# Side chains at the interface of a minibinder and a PaaI family thioesterase

The target was a PaaI family thioesterase from Burkholderiaceae.

Target sequence: MTTNLVTGSGADDEAWLSELLASIPFLSHLGVELVQCGGGEAVLRLDVQANHLNGCGVAHGGLLMTLLDSAMGLAARNPSPGISPGMATVQMSSQFIQGAAGRLVTNARVVYHSFALIFCEAAVVDDHANLCAQGIAAFKRLSIAPLKPAA

Starting minibinder: GGAAYGKYTVFVRNTAFLKNVDPFDDDDLEYAEKAYRILMEKAKKAGDKEMIEVVFIAFQDVLEFIADHGVDEKKVDKVYKEVKKEYVN

Predicted structure:
């Protein structure tokens, strides 16, 4: 029986997830941890620190948007070892529910997709199970083909 | 600064997308409709009227991209009106 080296179970490899995260310097700089990626899902974790706060002492709204966009983008990319296809965000909606602090977990998943478009949802939850933010997005799969001629 | 807190929704489109993307086809329109209907039904079951509006606005934005990039505006408008009638009116 042939083993498929690019299946979703390989996405839980701690070394591979660390390498994937390192390839995303903005997330690495923010101190984001990539907990799971594969099978049309992604999970991010972040312990909120002083440099993440807005002027009201909770996580900056831009940080929450980054967590949602990044998690949904990783879910849509569905990367595997050696393969990380490109995606462009078509549209994103972010709903801010309440202030976020402490340990945040962002769960994202693919809801549906065509060949070219991938539709995702995500939520940011704190360690008291409070929903802090949630979002939906559509992504365009980047083509291997050259850019089309100017109209 | 930072975003104001309180329940609040932000909608973002990628304007670079409009200039450098292969055209969409009728299948993309069909799959977009299915995706946003899934999200609307989820919101409806949860009784979350605000999320229905969020999903519908997102749907409208995606339909605009599709119409701008290769799918007949009449087909897009028909789908838009059908979904709006079912979920918004």
């Amino acid at each position: 029986m042939t083993t498929n080296l690019v299946t979703g179970s390989g996405a839980d490899d701690e070394a591979w997830l660390s390498e994937l995260l390192a390839s995303i310097p903005f997330l690495s700089h923010l101190g984001v941890e990539l907990v799971q990626c594969g099978g049309g899902e992604a999970v991010l974790r972040l312990d909120v620190q002083a440099n993440h706060l807005n002027g009201c002492g909770v996580a900056h709204g831009g940080l929450l948007m980054t967590l949602l966009d990044s998690a949904m983008g990783l879910a849509a990319r569905n990367p595997s070892p050696g393969i990380s296809p490109g995606m462009a965000t078509v549209q994103m909606s972010s709903q801010f529910i309440q202030g976020a602090a402490g340990r945040l977990v962002t769960n994202a998943r693919v809801v549906y997709h065509s060949f070219a478009l991938i539709f995702c949802e995500a939520a940011v939850v704190d360690d008291h199970a409070n929903l802090c933010a949630q979002g939906i997005a559509a992504f365009k799969r980047l083509s291997i083909a050259p850019l089309k001629p100017a109209a | 600064g930072g975003a104001a807190y309180g329940k609040y929704t932000v909608f973002v489109r990628n304007t670079a997308f409009l200039k450098n993307v292969d055209p969409f086809d009728d299948d993309d329109l069909e799959y977009a409709e299915k995706a946003y209907r899934i999200l609307m039904e989820k919101a409806k079951k949860a009784g979350d009227k605000e999320m229905i509006e969020v999903v519908f606005i997102a749907f409208q934005d995606v339909l605009e991209f599709i119409a701008d990039h290769g799918v007949d505006e009449k087909k897009v408008d028909k789908v838009y009106k059908e979904v709006k009638k079912e979920y918004v009116n």

All structures were computed rather than measured, as was every verdict on binding.

## The binder's strand and its surroundings

The first candidate made the replacement F11→V in the binder's strand. The predicted consequence was stronger binding. Phenylalanine had rested against the target's S93, whereas valine only grazed Q91, M92 and S93. A large, nonpolar ring may have been a poor partner for the small, polar serine. This candidate became the template, the best design so far and the basis for further replacements.

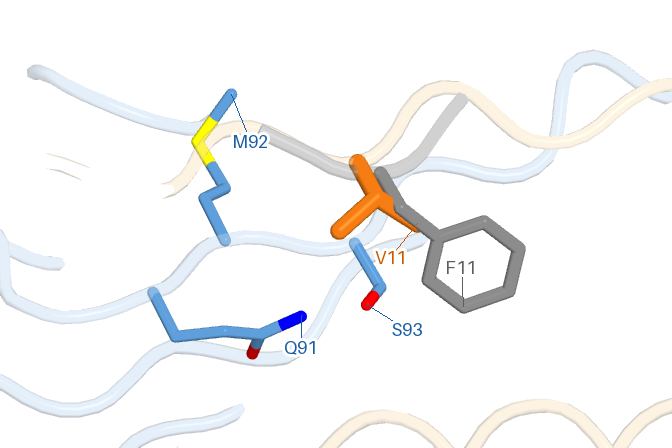
F11→V beside target Q91, M92 and S93, with the old side chain in gray, the new one in orange and the target's residues in blue. The close-ups each come from a single predicted structure, whose polar contacts are dashed; some don't hold up in repeat predictions, and the text doesn't count them.

Next door, V10→Q in the binder was expected to leave affinity intact. Valine had touched the target's M65 and F96. Glutamine kept M65 and the backbone hydrogen bond to target S94 but let go of F96, and binder N14 lost its backbone bond to target V90. Strand pairing relies on main-chain atoms, which may explain why position 10 tolerated a polar side chain. The template kept valine.

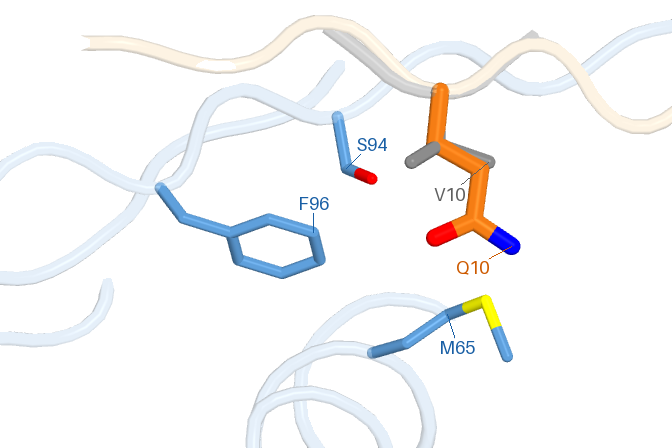
V10→Q with target M65, S94 and F96.

When M51→N was introduced in the binder's second helix, the computed verdict was no change. Methionine had lain against the target's Q95 and Q134, while the shorter asparagine hydrogen-bonded to Q95. The polar bond plausibly made up for the lost packing, and the template stayed as it was.

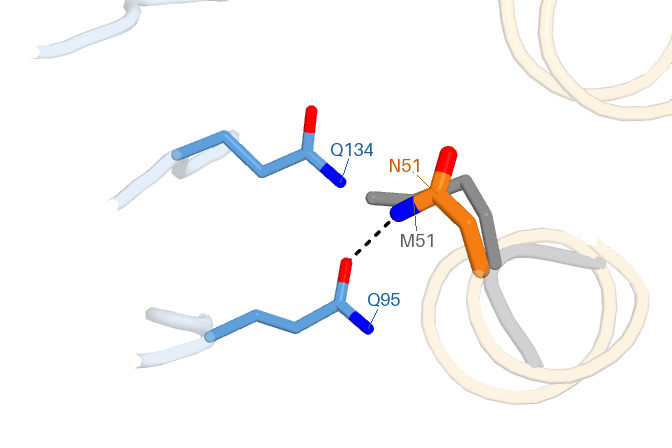
M51→N with target Q95 and Q134.

Back on the binder's strand, R13→V was likely a wash and was not kept. Both residues only brushed the target's V90 and Q91, so removing arginine's length and charge gave up little direct contact.

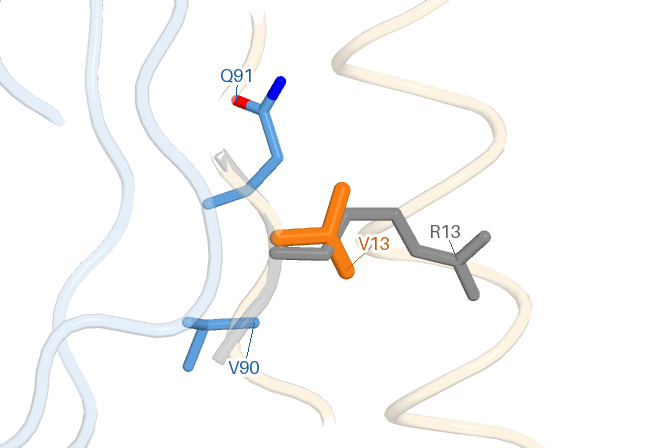
R13→V beside target V90 and Q91.

## Loops and helices over the target's sheet

Where F24→Y in a binder loop was combined with F65→M in the second helix, modelled affinity was preserved. Tyrosine kept phenylalanine's contacts with target L117 and K140 but not A116, and binder D22 gained a backbone hydrogen bond to K140. Methionine took over the contact with target V90, suggesting that a flexible hydrophobic chain could stand in for the ring there. Neither replacement was carried forward.

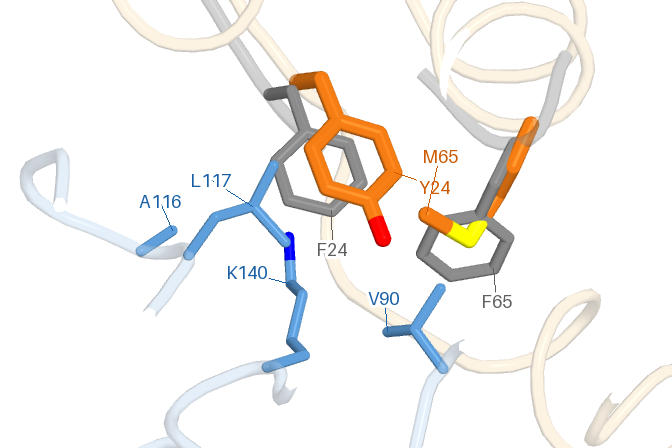
F24→Y and F65→M with target V90, A116, L117 and K140.

The next candidate paired D25→L in the loop with A35→T in the first helix. The predicted consequence was weaker binding. Position 25 had no stable contact with the target before or after. Alanine at 35 had nestled against target Y112 and F119, while threonine met V111 and F119. Binder I38 lost target V111, although binder D27 and D28 gained hydrogen bonds to the target's backbone. Threonine's branched side chain may have fitted this helix poorly, but the loop replacement could also have contributed. Both were dropped.

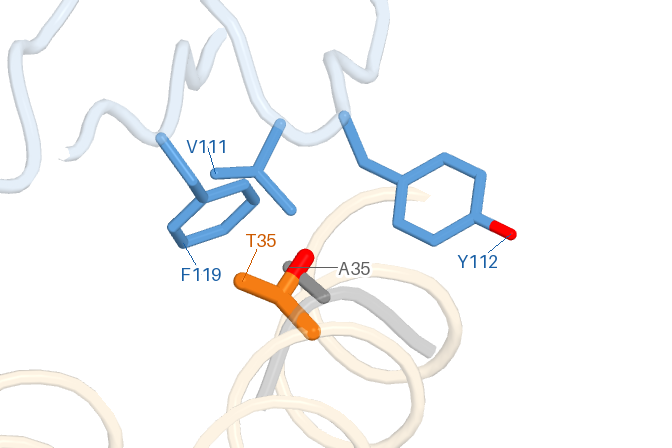
A35→T among target V111, Y112 and F119.

N14→W, just past the binder's strand, together with E50→L in the second helix, was expected to lower affinity sharply. Asparagine had hydrogen-bonded to the backbone of target T89 and paired its own backbone with V90. Tryptophan lost those bonds and scarcely reached V90, while binder V55 and A58 came away from target I136. Position 50 only skimmed target Q95 in either form, so the bulky tryptophan was the likelier cause. The template was unchanged.

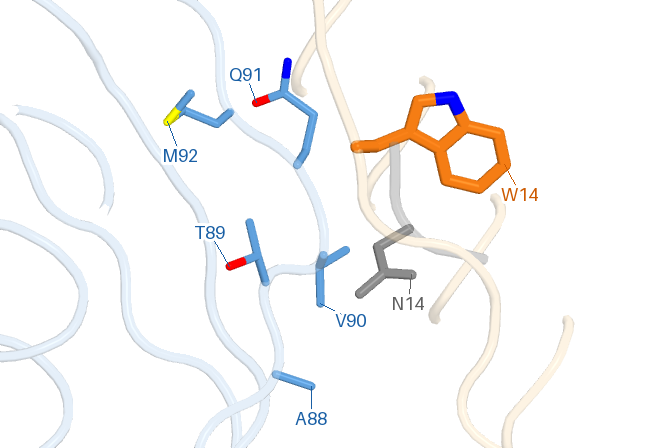
N14→W along the target stretch from A88 to M92.

When K7→T before the strand and V62→F in the second helix were introduced, the computed verdict was no change. Threonine traded lysine's contact with target I97 for packing against Q95 and a backbone bond with F96. Phenylalanine settled onto target V90, L117, F119 and A138, a hydrophobic patch that valine had hardly reached. However, binder F24 lost target L117, and binder D28 lost its hydrogen bond to target S114. Gains and losses may have cancelled, and the pair was set aside.

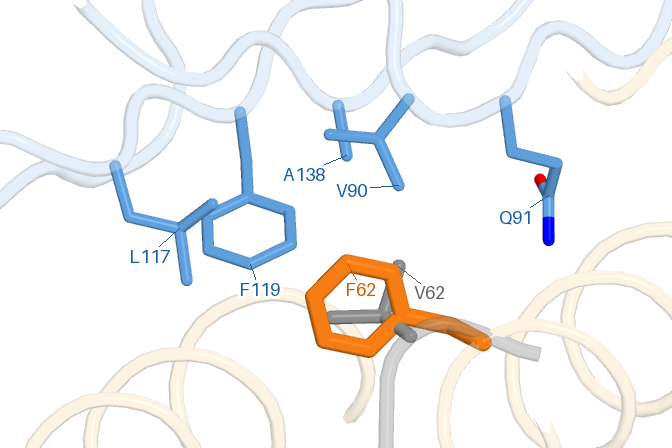
V62→F with target V90, Q91, L117, F119 and A138.

## Along the target's pairing strand

R13→Y with N14→Q, at the end of the binder's strand, was likely a setback. Tyrosine, like arginine, made only glancing contact with target V90 and Q91. Glutamine leaned on target T89 and paired its backbone there, giving up asparagine's pairing with V90. A side chain longer by just one carbon may have disturbed the local geometry, though its effect was not separated from the tyrosine's. Neither was kept.

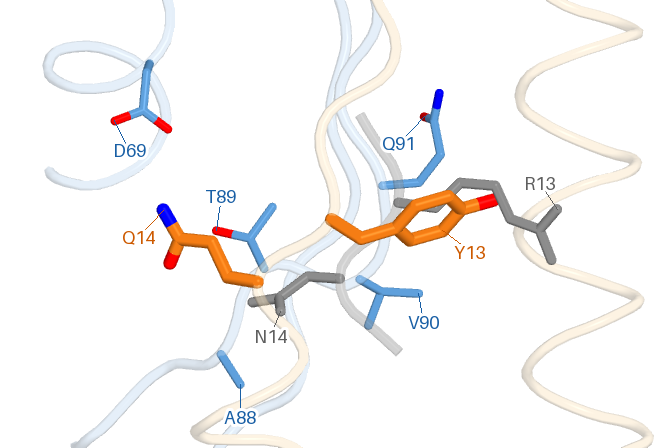
N14→Q and R13→Y with target D69, A88, T89, V90 and Q91.

Where E50→D was made in the second helix, the binder's predicted affinity held steady. Both acidic side chains sat at the fringe of target Q95, so shortening the chain altered little. The template retained glutamate.

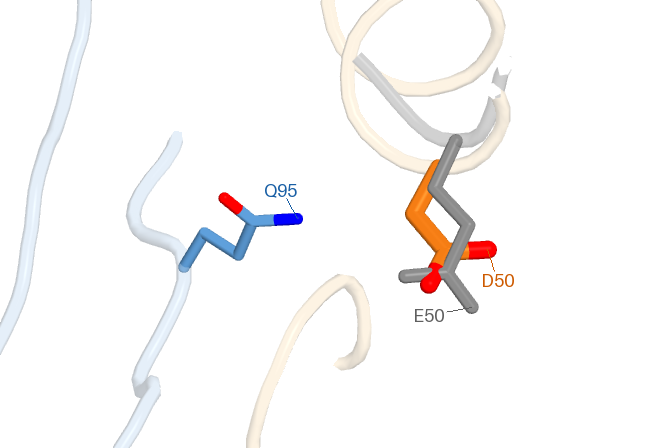
E50→D near target Q95.

Another candidate combined V10→Y in the strand with V55→W in the second helix. The modelled consequence was much weaker binding. Tyrosine kept valine's contacts with target M65, S94 and F96 and added a hydrogen bond to S94. Tryptophan touched target G135 as well as valine's partner, I136. Elsewhere, despite some new contacts, binder K7, L39 and A58 lost target I97, V111 and I136, respectively. The larger side chains may have shifted how the binder sat, but neither could be blamed alone. Both valines stayed.

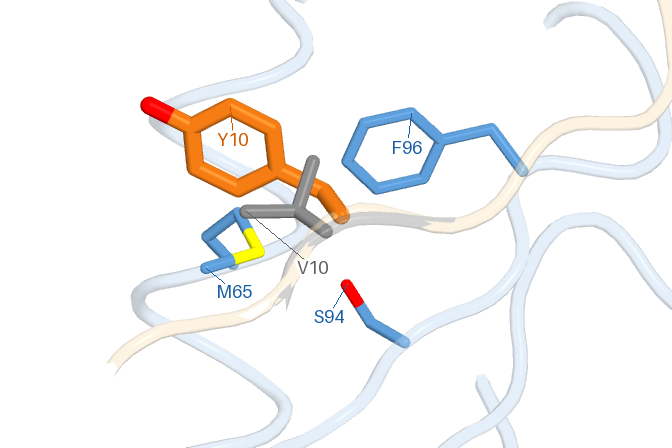
V10→Y with target M65, S94 and F96.

Y8→M in the binder's strand was expected to leave affinity intact. Methionine reproduced both the backbone bond and the packing with target F96, suggesting that a nonpolar chain could cover this ring about as well as another aromatic. Tyrosine remained in the template.

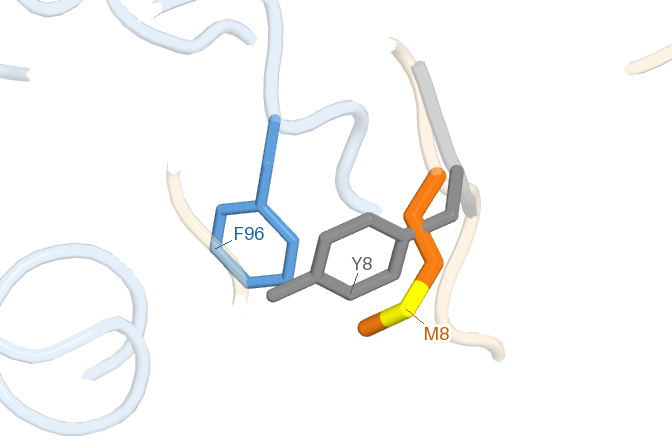
Y8→M against target F96.

When V11→H in the strand and K44→R in the first helix were introduced, the computed verdict was improvement. Valine had only grazed target S93, but histidine packed against it and formed a hydrogen bond. Unlike the original phenylalanine, its ring carries nitrogens that can partner a serine hydroxyl. Binder N14 also gained packing against target V90, while binder V10 lost target M65. Neither residue at 44 made lasting contact with the target, so histidine was the more plausible contributor, though it was not tested alone. Both replacements entered the template.

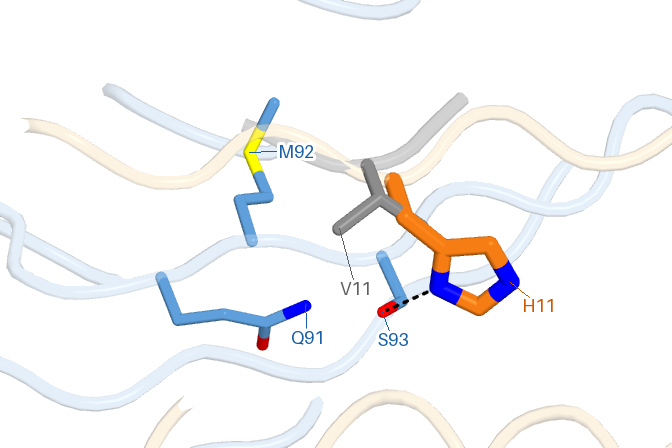
V11→H beside target Q91, M92 and S93.

## The binder's loops and helical face

A3→N, near the binder's N-terminus, was likely a wash. Alanine had made faint contact with target C56, and asparagine found no regular partner, so there seemed to be little at stake. It was not carried forward.

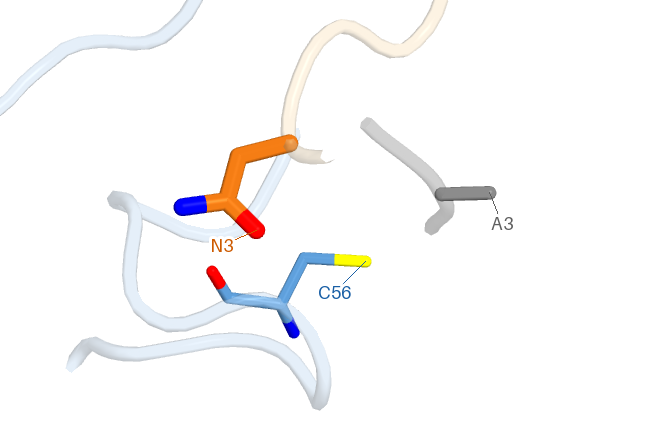
A3→N near target C56, with the old binder laid onto the new pose.

Where R13→K in the strand and F24→L in the loop were made together, the binder's predicted affinity climbed. Lysine kept arginine's charge and its marginal contact with target V90 and Q91. Leucine held on to target L117 and K140 but lost A116. These contacts did not explain the gain, although leucine may have fitted more comfortably than a ring against the aliphatic parts of L117 and K140. This candidate became the template, with both replacements.

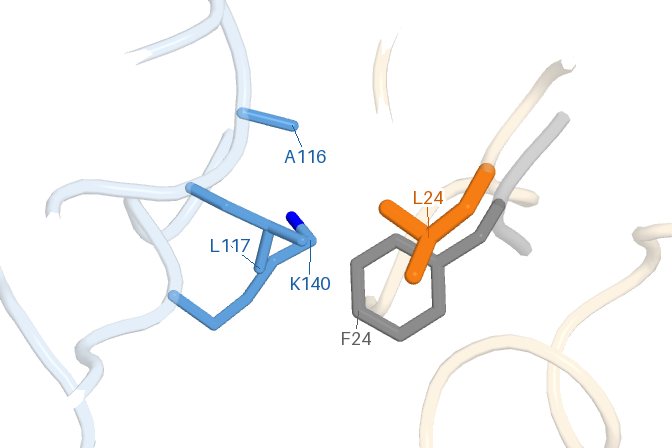
F24→L with target A116, L117 and K140.

A32→Y in the first helix came next, with V55→E in the second. The predicted consequence was far weaker binding. In the template, A32 had sat against target F119 and V55 against target I136. The candidate could not be placed reliably on the target, so its contacts were unknown. Tyrosine may have crowded a space suited to alanine, glutamate may have put a charge against a hydrophobic surface, or both. The pair was discarded.

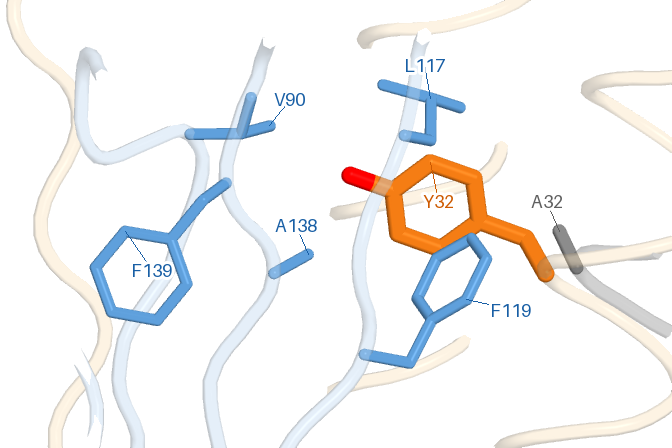
A32→Y with target V90, L117, F119, A138 and F139, with the candidate laid onto the template's pose.

L24→Y in the loop, with D27→N in the first helix, was expected to lower affinity. Tyrosine touched target L117 and K140 just as leucine had, while asparagine lost aspartate's slight contact with target S114. The contacts offered no clear cause. Still, tyrosine had earlier looked comparable to phenylalanine, so a preference for leucine over either ring fitted all the results at position 24, though each involved a second replacement. The template kept L24 and D27.

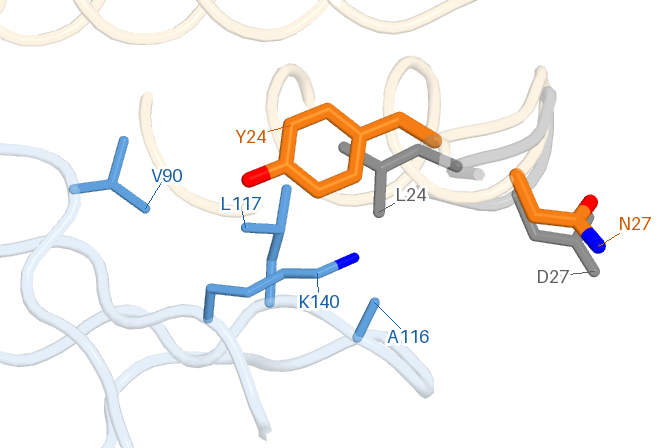
L24→Y and D27→N with target V90, A116, L117 and K140.

## The strand beside target F96

When V10→T was introduced in the binder, the computed verdict was no change. Threonine has nearly the shape of valine, and it preserved both the backbone bond with target S94 and the packing against F96. Its hydroxyl brought no apparent benefit, so valine stayed.

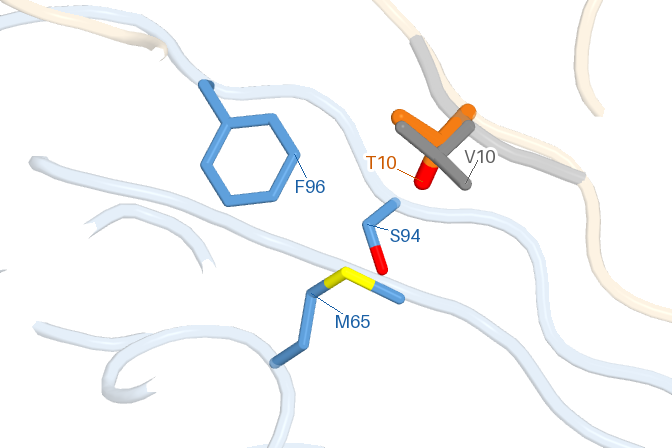
V10→T with target M65, S94 and F96.

## The interface as a whole

The best design overall was the template carrying F11→H, R13→K, F24→L and K44→R. It was predicted to bind far better than the starting minibinder, and its interface was modelled with confidence.

Final minibinder: GGAAYGKYTVHVKNTAFLKNVDPLDDDDLEYAEKAYRILMEKARKAGDKEMIEVVFIAFQDVLEFIADHGVDEKKVDKVYKEVKKEYVN

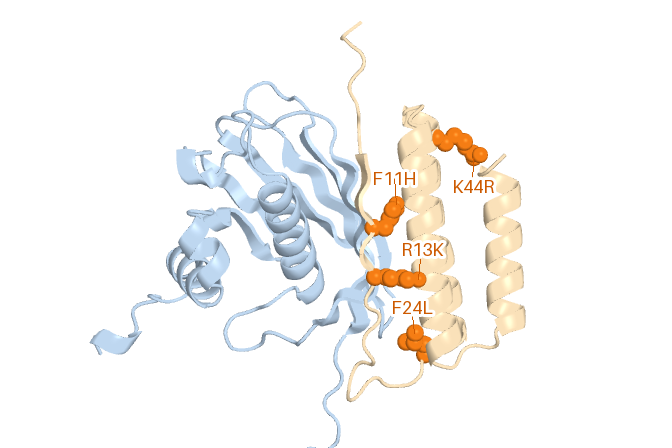
The final complex, with the target in pale blue, the binder in pale orange and the side chains that differ from the start as orange spheres.

The predictions favored a binder that paired with the target's strand, joining the backbones of binder positions 8, 10, 12 and 14 to target F96, S94, M92 and V90. Position 8 accepted tyrosine or methionine, and position 10 accepted valine, threonine or glutamine. At 11, the preferred design offered target S93 a hydrogen-bonding histidine. At 14, it kept the short amide of asparagine.

Over the target's sheet, the predictions favored modest hydrophobic side chains: binder A32 and A35 against target F119, binder L39, V55 and A58 against target I136, and binder L24 against target L117 and K140. Polar links from binder D22, D28, K42 and D61 to target S143, S114, E121 and Q91 completed the modelled interface, although those positions were never varied.

The replacements to avoid were less certain, because every losing candidate carried a pair. On balance, the predictions argued against larger side chains at binder positions 14, 32 and 35, an aromatic ring at 24, and bulk or charge at 55.